The target was a DUF59-containing protein from Aquificota.

Target sequence: MGKLISEVEILKLLKEVYDPEIPLDIVNLGLVRRIIIDDGKIEIVLTLTTPNCPLEDLITRSIINKLSKRLDGMTEVSIRFDFSKPWNTKMISEEGKEKLRSLGWKV

Starting nanobody, numbered sequentially like the target rather than by an antibody scheme: EVQLVESGGGVVQPGGSLRLSCAASGFTLSDATPYWYRQAAGIERELIASITIRGITNYVKSVKGRFTISRDNSENTMYLQMNSLRAEDTGLYYCATERVNRRNNESTFHWGQGTLVTVSS

In silico complex, binder last:
């Protein structure tokens, strides 16, 4: 059994996962709603800027690819998209806004 | 409780064959997408084979033509047939499944504990 991964380590991995339409990682874009870690199980609850089934699949694949390479001893990862609270630009981190502004985006 | 239990690993000489099994319990395998991963010492775990619910198989280049993923839904078991084994195939082999909860579109990935394959002369 490998050592347990922390929320901080998961967030670092998620910062490598980018929105395919907005040039910003899903963490800085404010798409990560919750990360729950319980005894070898990880649940990640996400949103999107707009609900989009193909994009859900793409992001899920990217996340699983990153996680599977680094998670010794993990037995379960669940990924769910929750659109009950619509995304808005206030969810973008200050770091994310700075990155987008440098690319010419108005945020 | 969902469980995936790998078996069939062992020590084999180069050029030999092994058949890995992965018994699933707590869910119906026919409703899931099976995967096999491997991890050599000091290297990241890598996906090596998958089979979709529709039966489409995919393999990484290094195993294509030598390994075959399959499943037997009546036994709730998936397999990896490994032929023409090489030293670089040595590693810990994990089975995994992906299941989607149709009620909320939640994707759940589950991994087994692994079975060791050692290819040495």
């Amino acid at each position: 059994m490998g050592k347990l991964i922390s929320e901080v380590e998961i967030l670092k991995l998620l910062k490598e996962v980018y929105d395919p339409e907005i040039p910003l990682d899903i963490v800085n874009l404010g798409l990560v709603r919750r990360i729950i870690i319980d005894d070898g199980k990880i649940e990640i609850v996400l949103t999107l800027t707009t609900p989009n089934c193909p994009l859900e699949d793409l992001i899920t694949r990217s996340i699983i690819n990153k996680l599977s390479k680094r998670l010794d001893g993990m037995t379960e990862v669940s990924i769910r998209f929750d659109f009950s609270k619509p995304w808005n630009t206030k969810m973008i981190s200050e770091e994310g806004k700075e990155k987008l502004r440098s690319l010419g985006w108005k945020v | 409780e969902v469980q995936l239990v790998e078996s069939g690993g062992g020590v084999v000489q180069p050029g030999g064959s092994l058949r890995l099994s992965c018994a699933a319990s707590g869910f119906t395998l026919s409703d899931a997408t099976p995967y096999w991963y491997r991890q050599a010492a000091g290297i990241e775990r890598e996906l090596i084979a998958s089979i979709t619910i529709r039966g489409i198989t995919n393999y990484v280049k290094s195993v294509k033509g030598r390994f075959t993923i399959s499943r037997d839904n009546s036994e709730n078991t998936m397999y990896l047939q490994m032929n023409s084994l090489r030293a670089e195939d040595t590693g810990l082999y994990y089975c995994a499944t992906e299941r989607v909860n149709r009620r909320n579109n939640e994707s759940t990935f589950h991994w087994g504990q692994g079975t060791l394959v050692t290819v040495s002369s």

All structures and binding outcomes below were predicted computationally, and none was measured experimentally.

## Variant 1: Thr108Asp

Thr108Asp, in the binder's CDR3 loop, sharply decreased predicted affinity, leaving the starting design as the incumbent. Thr108 had rested against target Glu76 and hydrogen-bonded to target Ser78, whereas the variant could not be placed reliably on the target. Aspartate probably brought an unfavorable negative charge next to Glu76.

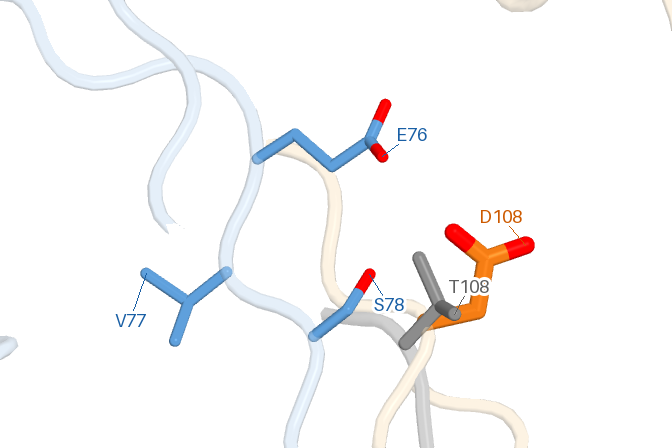
Thr108Asp laid onto the earlier design's pose, with the old side chain in gray, the new one in orange, and target Glu76, Val77 and Ser78 in blue. In every panel, a dashed line is a polar contact in that particular model; a bond that most other predictions lack is treated as absent in the text.

## Variant 2: Ser107Gly

The neighboring CDR3 mutation Ser107Gly caused a large decrease in predicted affinity and was dropped. Ser107 had formed a backbone-to-backbone hydrogen bond with target Ile79, and no dependable binding geometry emerged with glycine. Glycine can make the same bond, so its greater flexibility may have unsettled this stretch of the loop.

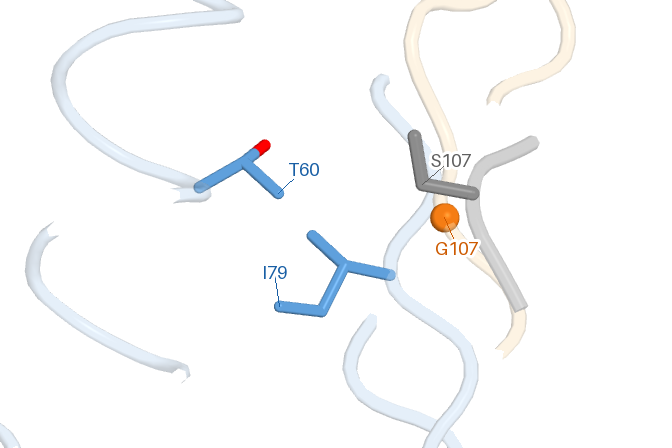
Ser107Gly laid onto the earlier design's pose, beside target Thr60 and Ile79.

## Variant 3: Asn105Met

With Asn105Met in CDR3, predicted affinity decreased steeply, and the incumbent stood. Asn105 had only grazed target Ile79, yet the methionine variant had no well-defined placement. So faint a contact did not explain the size of the loss.

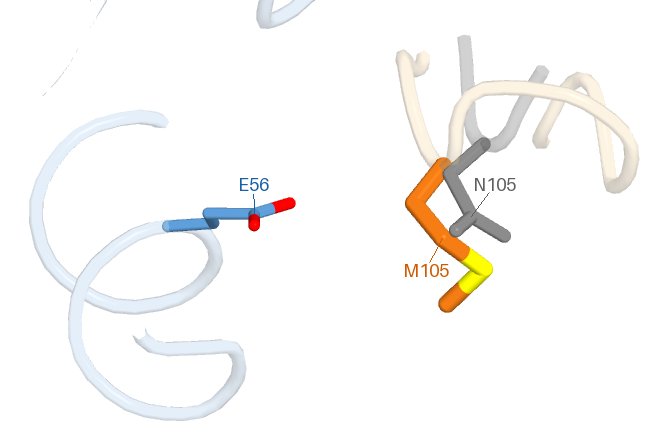
Asn105Met laid onto the earlier design's pose, near target Glu56.

## Variant 4: Glu98Tyr

Glu98Tyr, near the start of CDR3, decreased predicted affinity and was not kept. Glu98 had formed a salt bridge with target Arg61. The variant sat differently on the target, with Tyr98 hydrogen-bonding to the backbone of target Asp19 and lying against Pro20, Glu21, Ile22 and Pro23. Removing the negative charge plausibly released an anchor of the original arrangement.

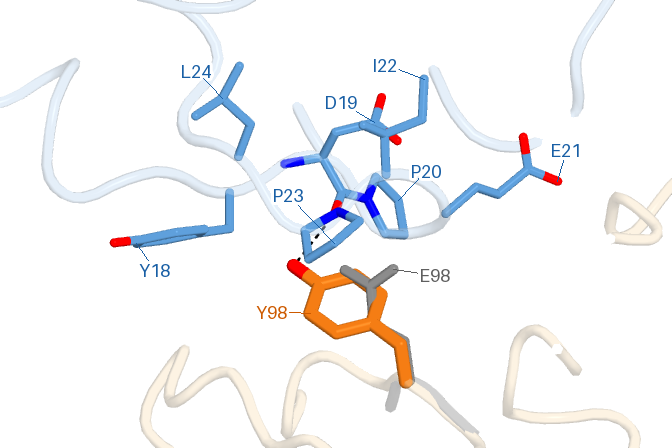
Glu98Tyr with the old binder laid onto the new pose, showing target residues Tyr18 through Leu24.

## Variant 5: His110Thr

Predicted affinity was essentially unchanged by His110Thr in CDR3, and the incumbent remained. His110 had leaned on target Glu76. Thr110 hydrogen-bonded to that residue instead, and binder Arg99 gained a salt bridge to it. These polar contacts apparently made up for the lost ring without adding a net benefit.

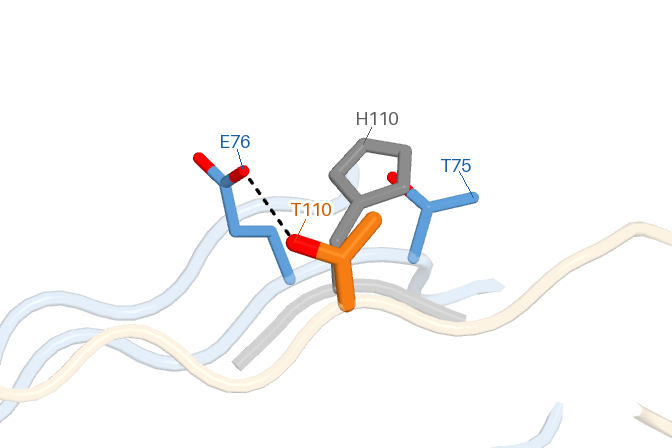
His110Thr with target Thr75 and Glu76.

## Variant 6: Glu106Tyr and Phe109Ile

Together, the CDR3 mutations Glu106Tyr and Phe109Ile left predicted affinity about level, so the pair was not adopted. Glu106 had touched target Ser78 and Arg80 while lying near the like charge of target Glu43. Tyr106 removed that charge and kept the Arg80 contact, and binder Thr108 gained packing against Ser78.

Phe109 had lain against target Thr60 and Ile64. Ile109 met Ile64 and Val77 and preserved the backbone hydrogen bond to Val77. This variant alone could not distinguish two neutral mutations from two that cancelled.

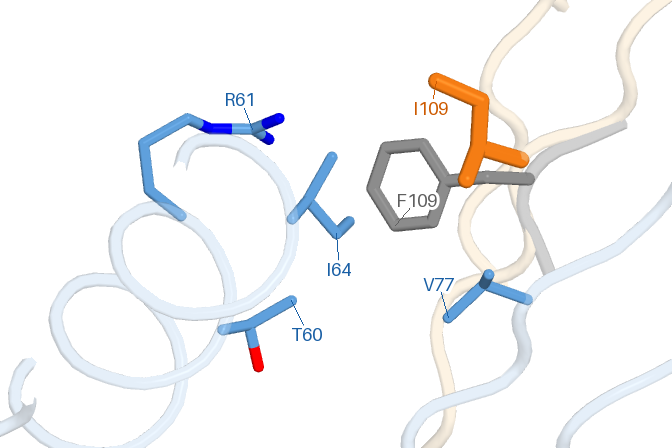
Phe109Ile with target Thr60, Arg61, Ile64 and Val77.

## Variant 7: Arg102Tyr and Ser107Ala

Combining Arg102Tyr with Ser107Ala in CDR3 greatly decreased predicted affinity, and both were discarded. In the incumbent, Arg102 had no persistent target contact, while the Ser107 backbone paired with target Ile79. The variant's position on the target was uncertain, and the loss could not be assigned to either mutation.

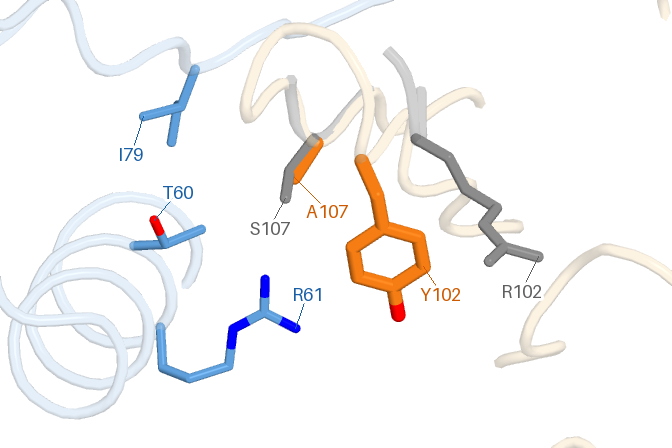
Ser107Ala and Arg102Tyr with target Thr60, Arg61 and Ile79.

## Variant 8: Glu98Asp

Glu98Asp in CDR3 produced a large decrease in predicted affinity and was rejected. The incumbent's salt bridge from Glu98 to target Arg61 gave way to a complex that could not be modelled with confidence. Aspartate keeps the charge but is one methylene shorter, which suggested that reach mattered as well as charge.

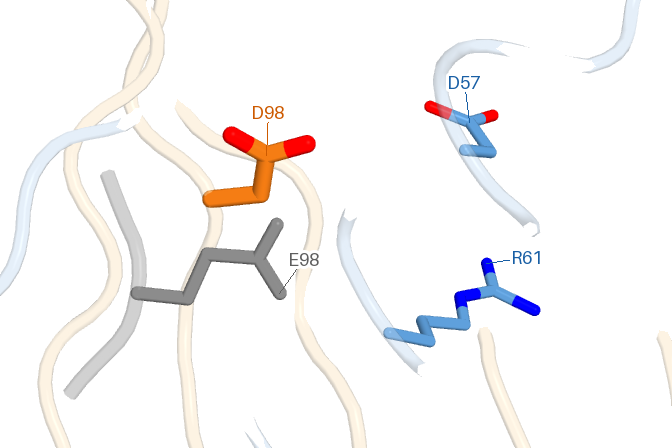
Glu98Asp with target Asp57 and Arg61.

## Variant 9: Glu106Tyr

On its own, Glu106Tyr increased predicted affinity, and this variant became the incumbent. Tyr106 stayed against target Arg80, gave up the contact with Ser78 and no longer placed a negative charge near Glu43. Binder Asn105 also gained a hydrogen bond to the backbone of target Phe81. Relief of repulsion, better seating of the loop, or both could have contributed. Comparison with variant 6 implied that Phe109Ile had offset this gain, perhaps because isoleucine covered less of the target helix.

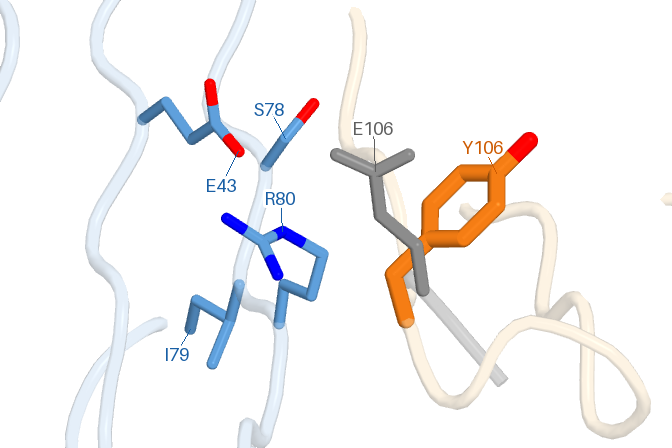
Glu106Tyr with target Glu43, Ser78, Ile79 and Arg80.

## Variant 10: Glu98Trp

Adding Glu98Trp to the Tyr106 incumbent decreased predicted affinity severely, and the mutation was not retained. Glu98 had still been paired with target Arg61, but the variant found no convincing position. A bulky, neutral indole cannot form that salt bridge, a likely reason for the loss.

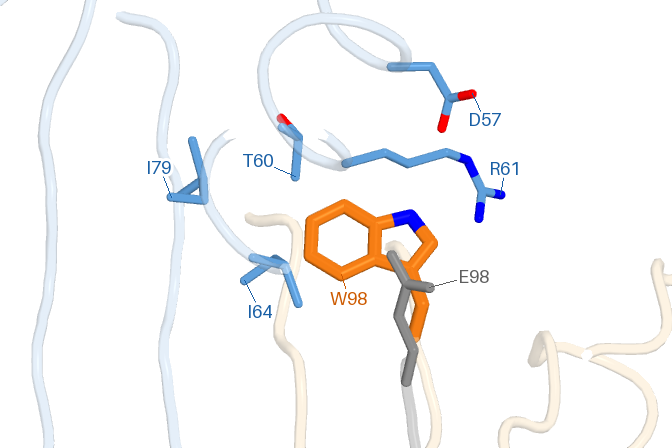
Glu98Trp with target Asp57, Thr60, Arg61, Ile64 and Ile79.

## Variant 11: Arg102Leu

Arg102Leu in CDR3 led to a steep decrease in predicted affinity, so arginine stayed. Although Arg102 had lacked a stable partner in the starting design, it formed a salt bridge with target Asp57 in the Tyr106 incumbent. With leucine, the binding arrangement was unresolved. The incumbent may have depended on a positive charge near this acidic residue.

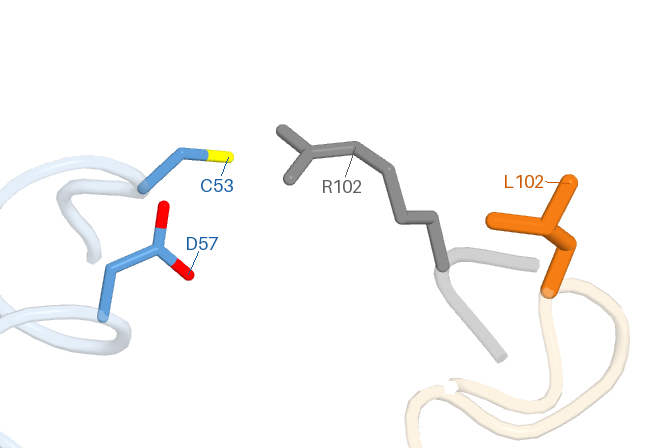
Arg102Leu laid onto the earlier design's pose, near target Cys53 and Asp57.

## Variant 12: Ser107Gly

When Ser107Gly was made in the Tyr106 background, predicted affinity again decreased greatly, and the incumbent held. Ser107 had maintained its backbone bond to target Ile79, while the glycine variant could not be positioned reliably. The repeat supported the inference that this segment tolerated added flexibility poorly.

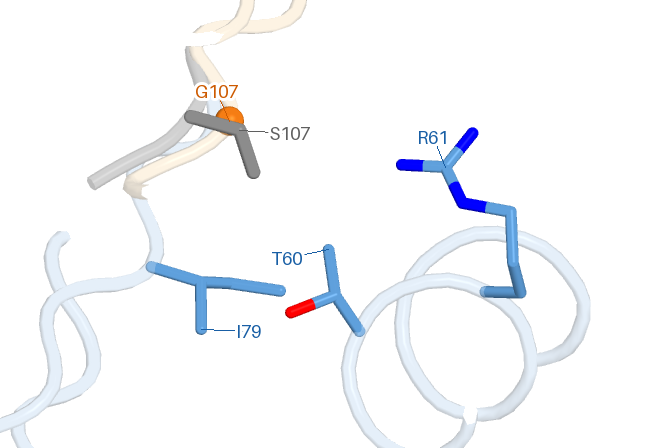
Ser107Gly laid onto the earlier design's pose, with target Thr60, Arg61 and Ile79.

## Variant 13: Ser107Leu

At the same position, Ser107Leu decreased predicted affinity and was set aside. Leu107 kept the backbone bond to target Ile79 and added contacts with Thr60 and Ile64. However, binder Asn105 lost its hydrogen bonding to the backbone of target Phe81. Accommodating the branched side chain may have shifted the loop at a cost greater than the new packing repaid.

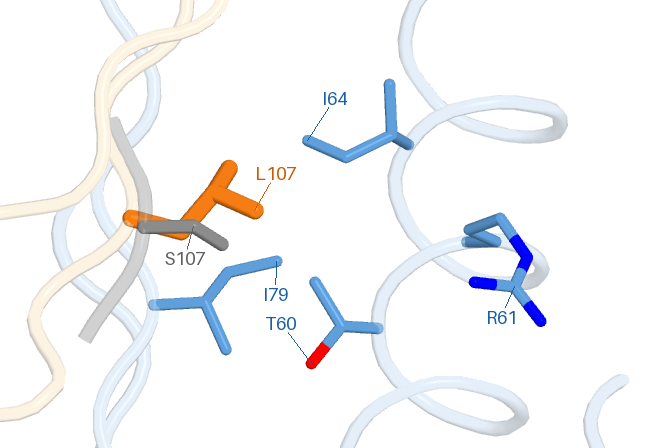
Ser107Leu with target Thr60, Arg61, Ile64 and Ile79.

## Variant 14: Glu98Asp

Glu98Asp, now alongside Tyr106, once more caused a large decrease in predicted affinity and was not carried forward. Where glutamate had bridged to target Arg61, aspartate yielded no trustworthy complex. Taken with the tyrosine and tryptophan variants, this pointed to a need for both the charge and the length of glutamate.

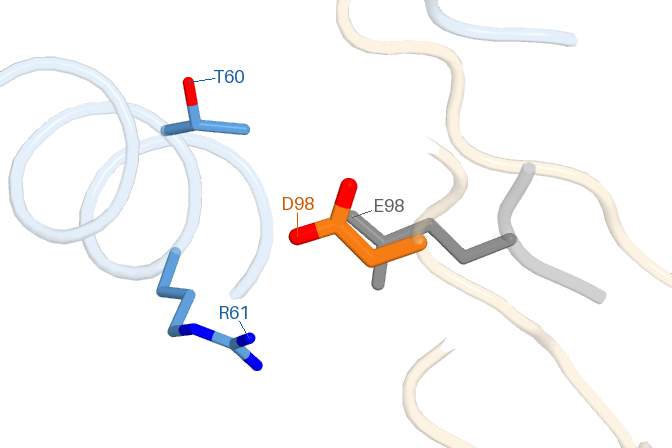
Glu98Asp with target Thr60 and Arg61.

## Variant 15: Asn105Glu

After the CDR3 mutation Asn105Glu, predicted affinity decreased sharply, and the incumbent was kept. Asn105 had nestled against target Phe81 and hydrogen-bonded to its backbone through both main chain and side chain. Glu105 lost these contacts and lay close to target Glu56, where the like charges probably repelled. A new contact between binder Trp111 and target Met74 did not compensate.

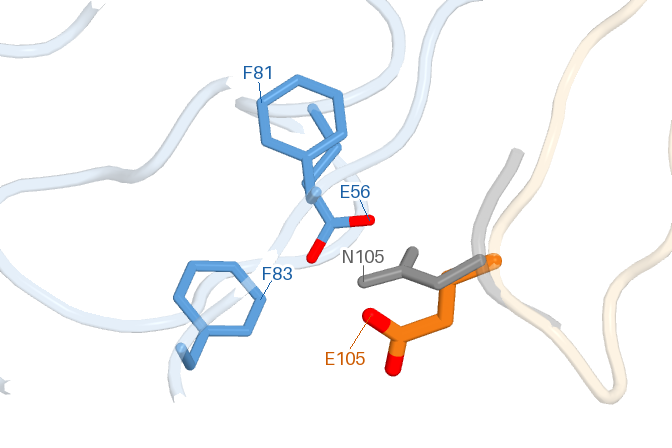
Asn105Glu with target Glu56, Phe81 and Phe83.

## Variant 16: Asn105Arg

Asn105Arg increased predicted affinity, giving a new incumbent that carried Arg105 and Tyr106. Arginine gave up asparagine's side-chain hydrogen bond to target Phe81 but preserved the backbone pairing. It also formed a salt bridge with target Glu56 and rested against Phe83. The contrast with glutamate and with neutral methionine, the latter tested in the starting design, suggested that positive charge mattered more than length alone.

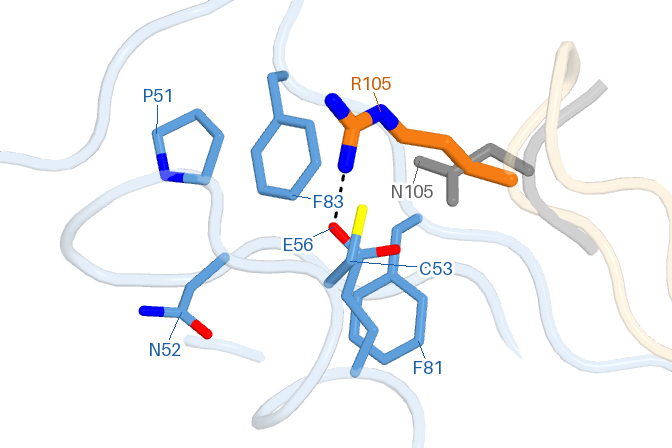
Asn105Arg with target Pro51, Asn52, Cys53, Glu56, Phe81 and Phe83.

## Variant 17: Tyr106Glu and Ser107Arg

With Tyr106Glu and Ser107Arg introduced together, predicted affinity increased, and the variant replaced the incumbent. Arg107 retained serine's backbone bond to target Ile79 while adding a salt bridge with Asp57 and a contact with Thr60. The restored Glu106 touched target Arg80, as tyrosine had, and hydrogen-bonded to Ser78, but again lay near Glu43. Elsewhere, binder Phe109 gained contact with target Thr60, and binder Thr108 lost its hydrogen bond to target Ser78.

The new salt bridge was a plausible source of the gain, since tyrosine had earlier outperformed glutamate at position 106. Neither mutation was tested alone in this background, however, so their contributions remained unseparated.

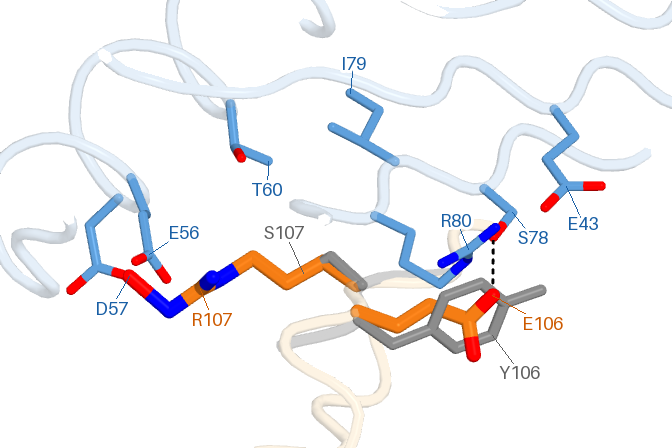
Ser107Arg and Tyr106Glu with target Glu43, Glu56, Asp57, Thr60, Ser78, Ile79 and Arg80.

## Final design and target preferences

Variant 17 was the best design overall, with a confidently modelled interface and a large increase in predicted affinity over the start. Because position 106 had reverted, it differed from the starting design only by Asn105Arg and Ser107Arg.

Final sequence: EVQLVESGGGVVQPGGSLRLSCAASGFTLSDATPYWYRQAAGIERELIASITIRGITNYVKSVKGRFTISRDNSENTMYLQMNSLRAEDTGLYYCATERVNRRNRERTFHWGQGTLVTVSS

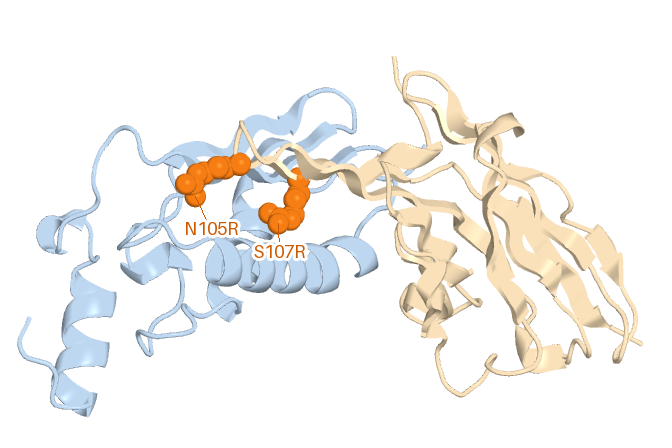
The whole final complex, with the target in pale blue, the binder in pale orange and the side chains that differ from the start as orange spheres.

The predictions favored a binder whose CDR3 ran alongside a target strand, with the backbones of binder residues 105, 107, 109 and 111 hydrogen-bonded to target Phe81, Ile79, Val77 and Thr75, respectively. Their side chains matched the adjacent target helix. Arg105 and Arg107 met acidic Glu56 and Asp57, while aromatic Phe109 and Trp111 covered the surface around Ile64. At binder position 98, glutamate outperformed every replacement tried, apparently because it had the charge and reach to pair with target Arg61. Binder Tyr35, Tyr37 and Glu44 contacted target Arg61, Ser68 and Lys69, respectively, but like Trp111 they were never varied.

Two binder positions were more permissive: 110 accepted histidine or threonine, and 106 accepted glutamate or tyrosine, with tyrosine ahead in the only isolated comparison. The predictions disfavored acidic side chains at 105 and 108, near target Glu56 and Glu76, as well as methionine at 105, glycine or leucine at 107, leucine in place of Arg102, and probably isoleucine at 109. Overall, they favored keeping the backbone pairing intact and presenting long, oppositely charged side chains to the charges on the target helix.